Designing a minibinder against the tail terminator

The target is the tail terminator, with this sequence: MASIREQILQSLTTTLAATSGVRAVYRSRAEAFGRSEAPVLVIQPGPGRAVRHSTCKLHHTLDVEVIVHTRGATPDSLADPIIVSAHALIMADTTIGGLAVDIVPTNSDPQIDPGDLSSMWWVHTYEVQYRTRDADLTQA

The starting binder is: NGYEEFLRLVKEFEEIKKEYDETVEKVKSLYKKQALKKIGVLALWAVEDITDELNAGLISAEEAKRRVRELIEMLKELIKAN

Modelled complex:
């Protein structure tokens, strides 16, 4: 059984498969992208925090990174319609099918490749709030 | 007994929650639908909190039942309005 965190990530990746303007959507990618692979969307977990909500429940705050990778003369401009599409998809159901109570954007960090100024990774962080039992990450 | 009555109310809540979710899926306004989905998640979490508090001996079965009835009534009113 997958953790609630993993179920959230899988659900968001499925939702984001419909993002306009990308060649592919990845759940994490360890390898560098070739020049012809852009534009792409990468979804991966960021930091998580937990606090005790009750005697047997934890409240979790999870960062989810939605990364737009573009390549071109103005890669930041190329990323804009992609994140507009992705954001609309995410915000269509801020409960992520009931796995969470909320998801909100919290940070936007454009990162140009210092070795290739035409290449950009724009990291858009969304914060997800969900709950699990304190002894079982697979159950709310 | 009071605990058995509480468990029956939680089951009733679960059935109303299913009807609530079906009603919410038919709502045309995206903004309204999202607000109602959040309310549904919060209501479910509240019932789980009430159950945990009762099982830990922090509230009486009568208080637990009262709180679950309030949540059931809230969901019924929202179904009726939509």
């Amino acid at each position: 059984m997958a953790s609630i965190r993993e179920q959230i990530l899988q659900s968001l990746t499925t939702t984001l498969a419909a993002t306009s303007g990308v060649r592919a959507v990845y759940r994490s990618r360890a390898e560098a992208f070739g020049r012809s692979e852009a534009p792409v969307l990468v979804i991966q977990p960021g930091p998580g925090r937990a606090v005790r909500h009750s005697t047997c429940k934890l409240h979790h705050t999870l960062d989810v990174e939605v990364i737009v990778h573009t390549r071109g003369a103005t890669p930041d401009s190329l990323a804009d319609p992609i994140i507009v599409s992705a954001h609309a998809l995410i915000m269509a159901d801020t409960t992520i099918g009931g796995l969470a109570v909320d998801i909100v954007p919290t940070n936007s960090d454009p990162q140009i490749d210092p070795g290739d100024l035409s290449s950009m990774w724009w990291v858009h962080t969304y914060e997800v709030q969900y709950r699990t039992r304190d002894a079982d990450l697979t159950q709310a | 007994n009071g605990y058995e009555e509480f468990l029956r109310l939680v089951k009733e809540f679960e059935e109303i929650k299913k009807e609530y979710d079906e009603t919410v899926e038919k709502v045309k306004s995206l903004y309204k639908k999202q607000a109602l989905k959040k309310i549904g998640v919060l209501a479910l979490w509240a019932v789980e909190d009430i159950t945990d508090e009762l099982n830990a001996g922090l509230i009486s079965a009568e208080e637990a039942k009262r709180r679950v009835r309030e949540l059931i009534e809230m969901l019924k009113e929202l179904i009726k309005a939509n």

All the structures and binding effects described here are computed, and none comes from a measurement.

Compared with the starting design, do Lys38→His and Val41→Tyr, both in the binder's second helix, improve predicted binding? No, it declines sharply. Lys38 forms a salt bridge with the target's Asp102, and Val41 rests against the target's Thr95 and Val101. The variant has no reliable modelled placement. Lost charge or added bulk could be responsible, but this step cannot separate them.

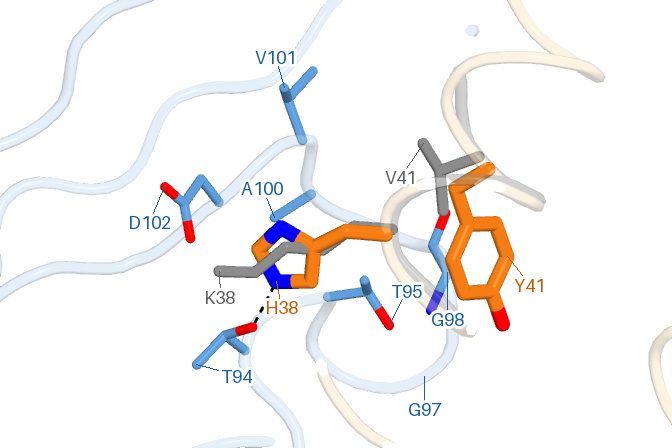
Val41→Tyr and Lys38→His near the target's Thr95, Val101 and Asp102, with old side chains gray, new ones orange and target residues blue. Dashes in these pictures mark polar contacts in a single prediction; the text goes by what most predictions agree on, which may be fewer bonds.

Should Asp52→Arg, farther along that helix, bind worse than the running best? Yes, it is predicted to. Asp52 touches the target's Cys56 and pairs with its Lys57 and Arg133. Arginine would bring positive charge to these positive neighbours, which probably explains why no dependable complex emerges.

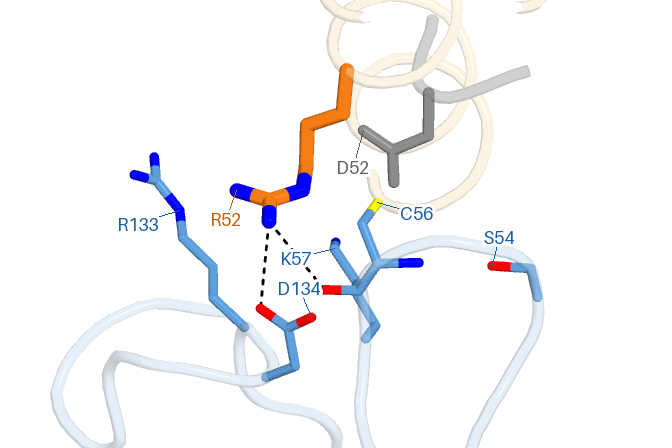
Asp52→Arg with the target's Cys56, Lys57 and Arg133.

If we introduce Lys37→Arg in the same helix, should we expect improvement? Yes, predicted binding improves. Lysine makes a salt bridge with the target's Asp93. Arginine keeps it, lies against that residue and adds a hydrogen bond to the backbone of the target's Ala92, while the binder's Gln34 gains one to the target's Met91 backbone. Arginine's broad guanidinium group seems able to serve an acid and a backbone together. We carry this change forward.

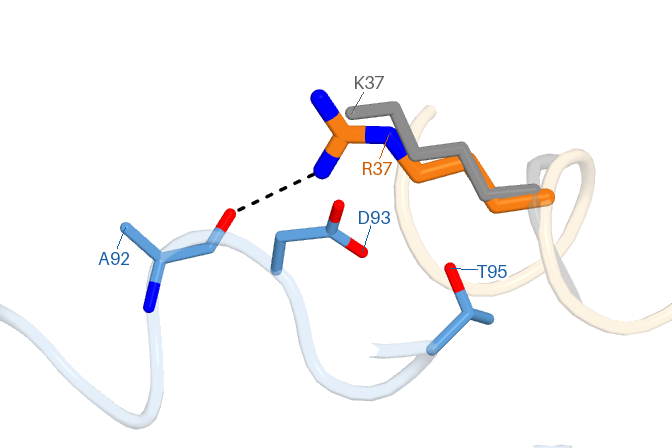
Lys37→Arg with the target's Ala92, Asp93 and Thr95.

Is Arg37→Asp an improvement or a regression over the new running best? A large predicted regression. Arginine engages the target's Ala92 and Asp93, whereas the aspartate variant cannot be placed with confidence. A short acid facing another acid likely trades attraction for repulsion.

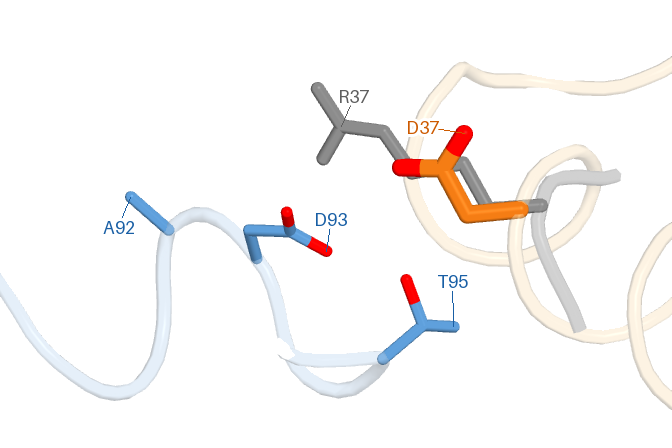
Arg37→Asp with the target's Ala92, Asp93 and Thr95.

Does Lys38→His, on its own, improve on the running best? No, predicted binding declines. In the running best, Lys38 leans on the target's Val101. Histidine instead hydrogen-bonds to the target's Thr94 and touches its Thr95. The site may prefer a long, flexible, positive side chain near Val101 and Asp102, and the new hydrogen bond evidently does not compensate.

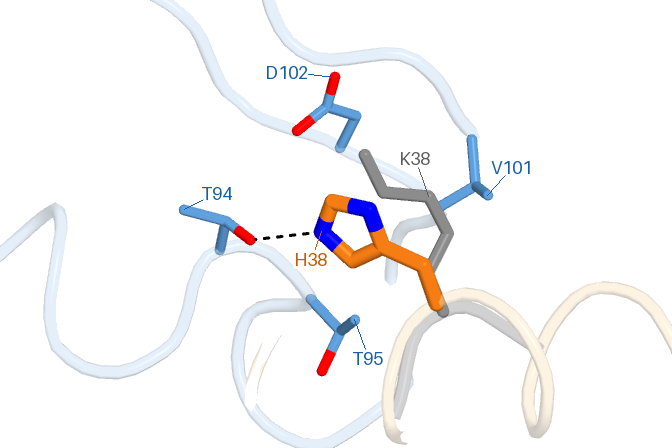
Lys38→His with the target's Thr94, Thr95, Val101 and Asp102.

Would Gln34→Asn, early in the second helix, bind worse than the running best? No, it should bind much better. Glutamine hydrogen-bonds to the target's backbone at Met91, Ala92 and Thr94. Asparagine gives up the Ala92 bond but nestles against Thr94. Meanwhile the binder's Leu30 gains contact with the target's Ala92, and its Arg37 with the target's Thr95. The shorter amide plausibly lets the helix sit more snugly on this loop. This design becomes the running best.

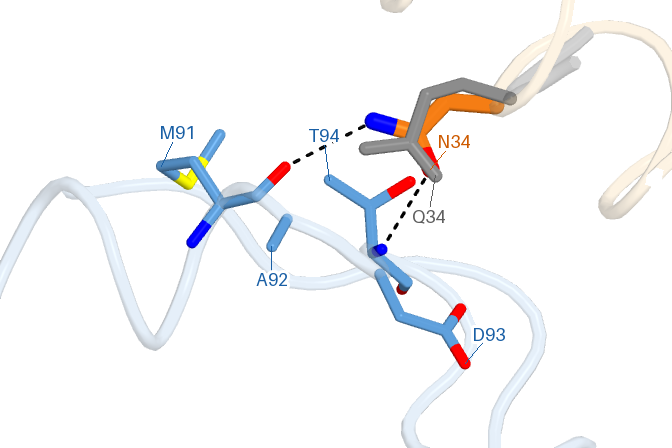
Gln34→Asn with the target's Met91, Ala92, Asp93 and Thr94.

Should we expect a gain from Ala56→Phe, toward the far end of that helix? No, expect a large decline. The binder's Ala56 has no lasting target contact. Phenylalanine reaches the target's Cys56, and the binder's Trp45 picks up the target's His59, but the binder's Asp49 loses its salt bridges to the target's Lys57 and Arg131. The ring may shift the helix, buying contact at the expense of charge pairing.

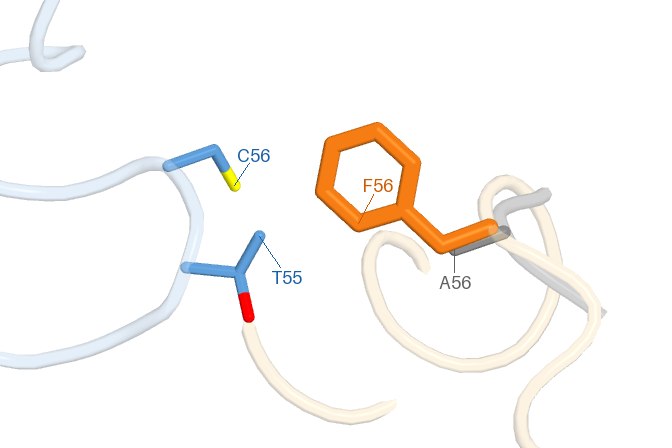
Ala56→Phe with the target's Thr55 and Cys56.

Is Ala56→Phe together with Glu48→Ser, two turns earlier, an improvement or a regression? A predicted regression. Glu48 only grazes the target's Lys57 and Ala140, while serine hydrogen-bonds to Lys57. The phenylalanine meets the target's Thr55 and Cys56, and the binder's Val41 and Trp45 gain the target's Gly98 and His59, respectively. The decline is milder than with phenylalanine alone, suggesting that serine offsets some of the cost.

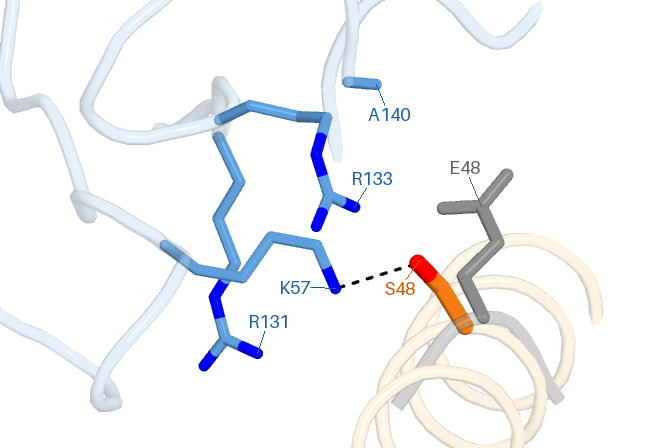
Glu48→Ser with the target's Lys57, Arg131, Arg133 and Ala140.

Does Lys38→Tyr improve binding over the running best? No, the prediction is far worse. Here Lys38 both touches the target's Val101 and pairs with its Asp102; with tyrosine, no trustworthy arrangement appears. Like histidine, tyrosine puts a stiff ring in place of a flexible, charged chain, which may be why both fare poorly.

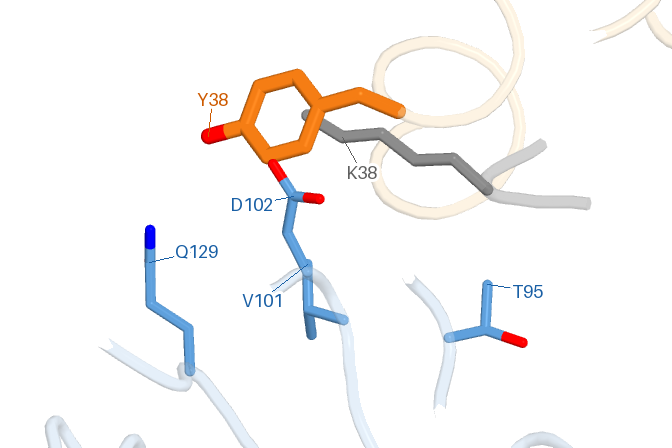
Lys38→Tyr with the target's Thr95, Val101, Asp102 and Gln129.

Should Arg37→Asn bind worse than the running best? Yes, much worse by prediction. Arginine now spans the target's Ala92, Asp93 and Thr95, and the asparagine variant finds no convincing placement. Since asparagine is neutral, repulsion cannot be the whole story at this position: arginine's reach and positive charge seem to matter in themselves.

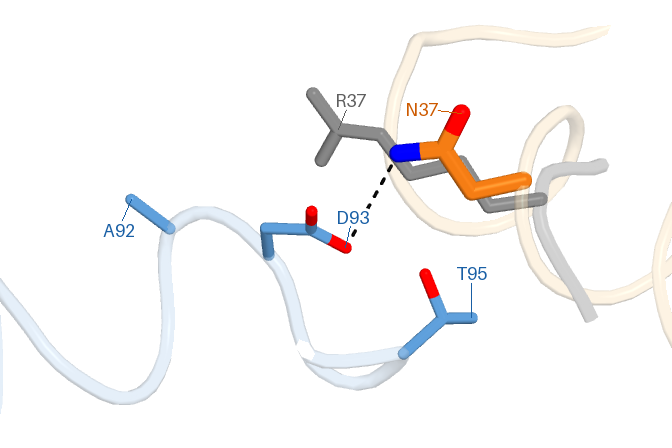
Arg37→Asn with the target's Ala92, Asp93 and Thr95.

If we introduce Glu22→Arg in the first helix and Glu77→Lys in the third, should the binder improve? No, expect no meaningful change. Neither position holds a steady target contact before or after, although the binder's Asp49 loses its hydrogen bond to the target's His53. These charge reversals presumably lie too far from the interface to matter much, and the running best stands.

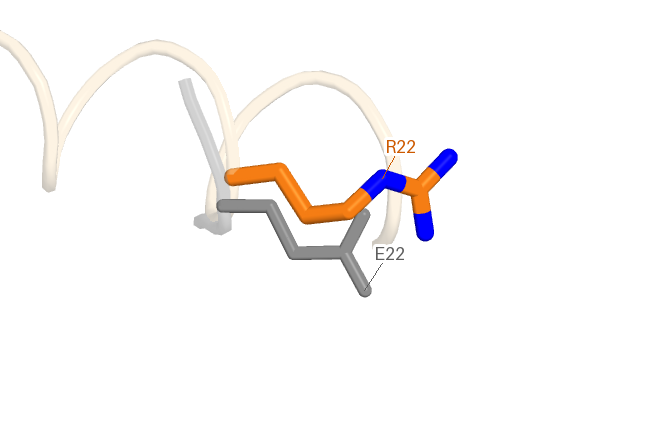
Glu22→Arg, with no target residue close enough to be drawn.

Is Asn34→Asp an improvement or a regression? A steep predicted regression. Asparagine hydrogen-bonds to the target's backbone at Met91 and Thr94, but the aspartate variant yields no reliable complex. Aspartate has nearly the same shape, yet it cannot donate a side-chain hydrogen bond and brings negative charge near the target's Asp93. Either could explain the loss.

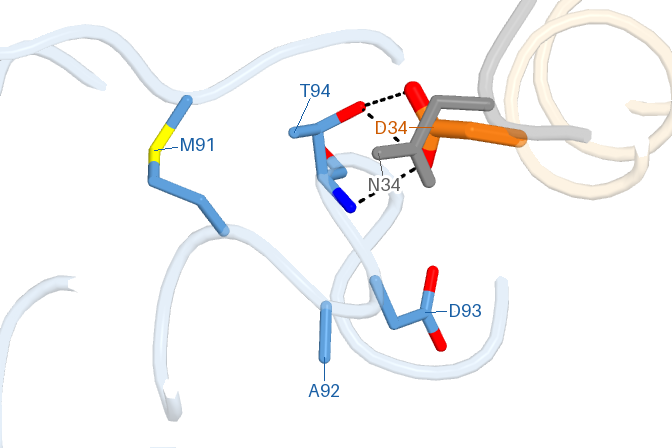
Asn34→Asp with the target's Met91, Ala92, Asp93 and Thr94.

Do Lys32→Ile and Glu48→Ser, both in the second helix, improve on the running best? Yes, predicted binding improves. Position 32 makes no steady target contact with either side chain. Serine replaces glutamate's glancing contacts with a hydrogen bond to the target's Lys57, and the binder's Trp45 gains the target's His59. The contacts point toward serine, but isoleucine could contribute indirectly, so the credit stays with the pair. Both changes are carried forward.

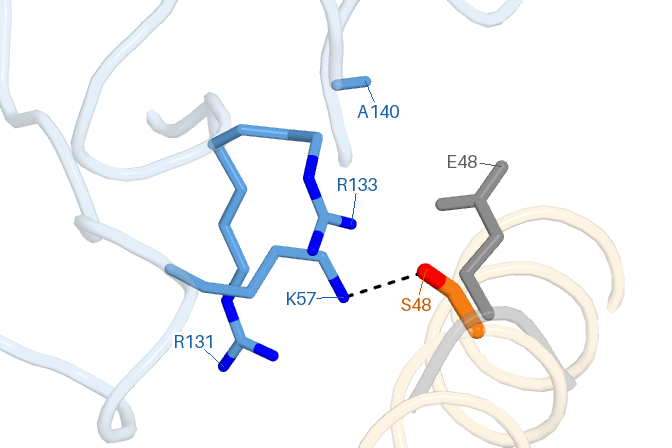
Glu48→Ser with the target's Lys57, Arg131, Arg133 and Ala140.

Would Arg37→Gln with Asp49→Glu, in the same helix, bind worse than this running best? Yes, it is predicted to bind far worse. Glutamine merely brushes the target's Asp93 and Thr95, without arginine's salt bridge or backbone bond. Glutamate keeps Asp49's hydrogen bond to the target's His53 but loses the pairing with its Lys57. The binder's Asn34 and Lys38 also slip from the target's Thr94 and Val101, respectively. Both ends of the interface seem to loosen, and we cannot apportion the blame.

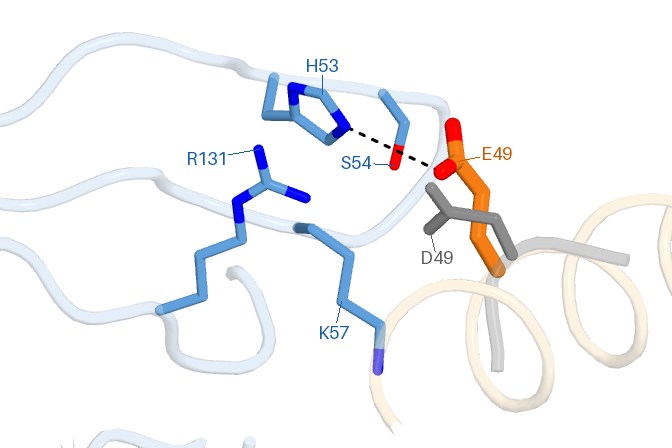
Asp49→Glu with the target's His53, Ser54, Lys57 and Arg131.

If we make Asn34→Asp in the design that now carries Ile32 and Ser48, should we expect improvement? No, expect a decline. Aspartate holds on to the target's Thr94, but loses the Met91 backbone bond and sits close to the like-charged Asp93. The binder's Lys38 gains a hydrogen bond to Thr94 yet leaves the target's Val101, while its Leu30 and Arg37 lose the target's Ala92 and Thr95. This supports the inference that the loop prefers a neutral amide.

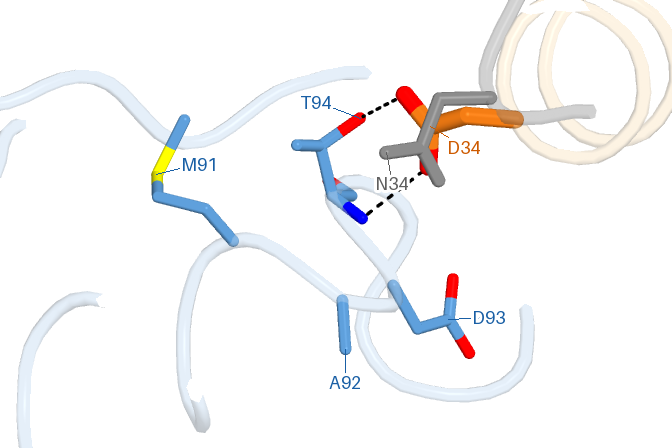
Asn34→Asp with the target's Met91, Ala92, Asp93 and Thr94.

Is Val41→Phe with Ser48→Glu an improvement or a regression? A large predicted regression. Phenylalanine trades valine's contact with the target's Thr95 for a stretch from Gly98 to Val101, and glutamate turns serine's hydrogen bond with the target's Lys57 into a salt bridge. However, the binder's Arg37 loses the target's Thr95, and its Asp49 and Asp52 lose their bridges to the target's Lys57 and Arg133, respectively. The ring may wedge the helix away, or glutamate may compete for Lys57; neither is tested alone here.

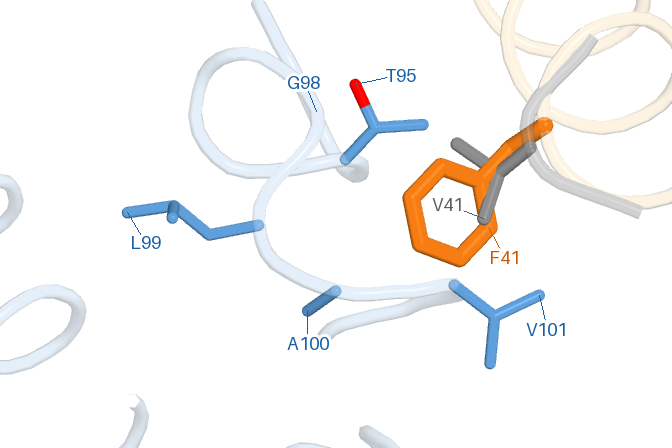
Val41→Phe with the target's Thr95, Gly98, Leu99, Ala100 and Val101.

Do Arg37→Asn and Ser48→Trp improve binding over the running best? No, predicted binding falls steeply. Asparagine retains only the contact with the target's Thr95, letting go of Ala92 and Asp93. Tryptophan reaches the target's Ala140 but gives up the hydrogen bond to Lys57. Asparagine alone was already costly in an earlier design, so we learn little about tryptophan itself.

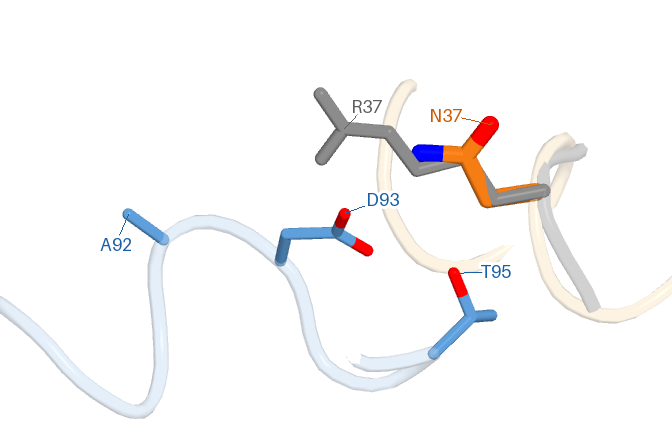
Arg37→Asn with the target's Ala92, Asp93 and Thr95.

Should Asp52→Gly bind worse than the running best? Yes, it should bind far worse. Glycine forfeits aspartate's salt bridges to the target's Lys57 and Arg133 and hardly reaches its Cys56, while the binder's Trp45 loses the target's His59. Glycine also tends to destabilize helices. With both arginine and glycine faring poorly, the acid itself appears important.

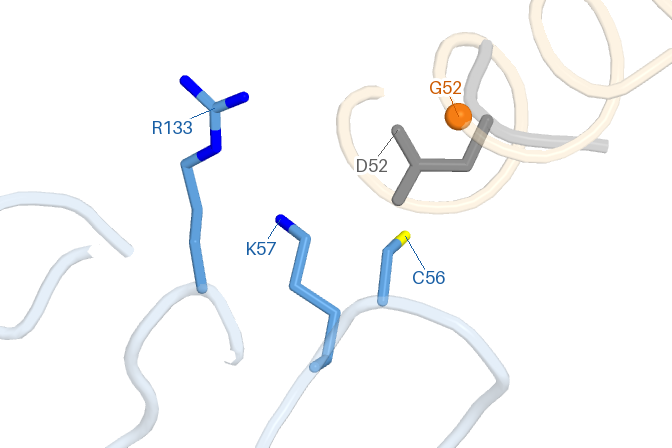
Asp52→Gly with the target's Cys56, Lys57 and Arg133.

The best design overall carries Lys32→Ile, Gln34→Asn, Lys37→Arg and Glu48→Ser. It is predicted to bind far better than the starting design, with a confidently modelled interface. Its sequence is: NGYEEFLRLVKEFEEIKKEYDETVEKVKSLYIKNALRKIGVLALWAVSDITDELNAGLISAEEAKRRVRELIEMLKELIKAN

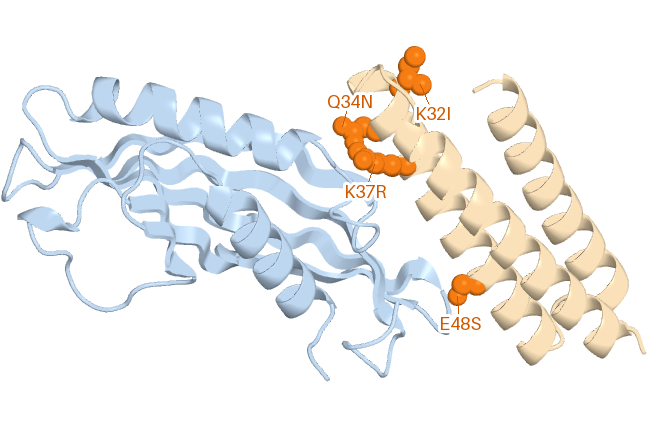
The final complex, with the target pale blue, the binder pale orange and the side chains that differ from the start as orange spheres.

So what does this target want? The predictions favor an interface carried by the binder's second helix. At one end, they favor a short neutral amide, Asn34, against the target's Met91 and Thr94 backbone, and long positive side chains, Arg37 and Lys38, for the target's Asp93 and Asp102. Nonpolar contact comes from the binder's Leu30 on the target's Ala92, and from Val41, Leu42 and Trp45 around the target's Val101, with the tryptophan extending to His59, Tyr130 and Arg131. The two leucines and the tryptophan were never varied, so their role rests on modelled contacts alone.

At the other end, the predictions favor short acids at binder positions 49 and 52, facing the target's Lys57 and Arg133, with a small polar serine at 48, though the evidence at 48 and 49 comes from paired changes. They disfavor acids at binder positions 34 and 37, neutral amides at 37, arginine or glycine at 52, and rings at 38, 56 and probably 41. New contacts appear to help little when they displace the existing charge pairs.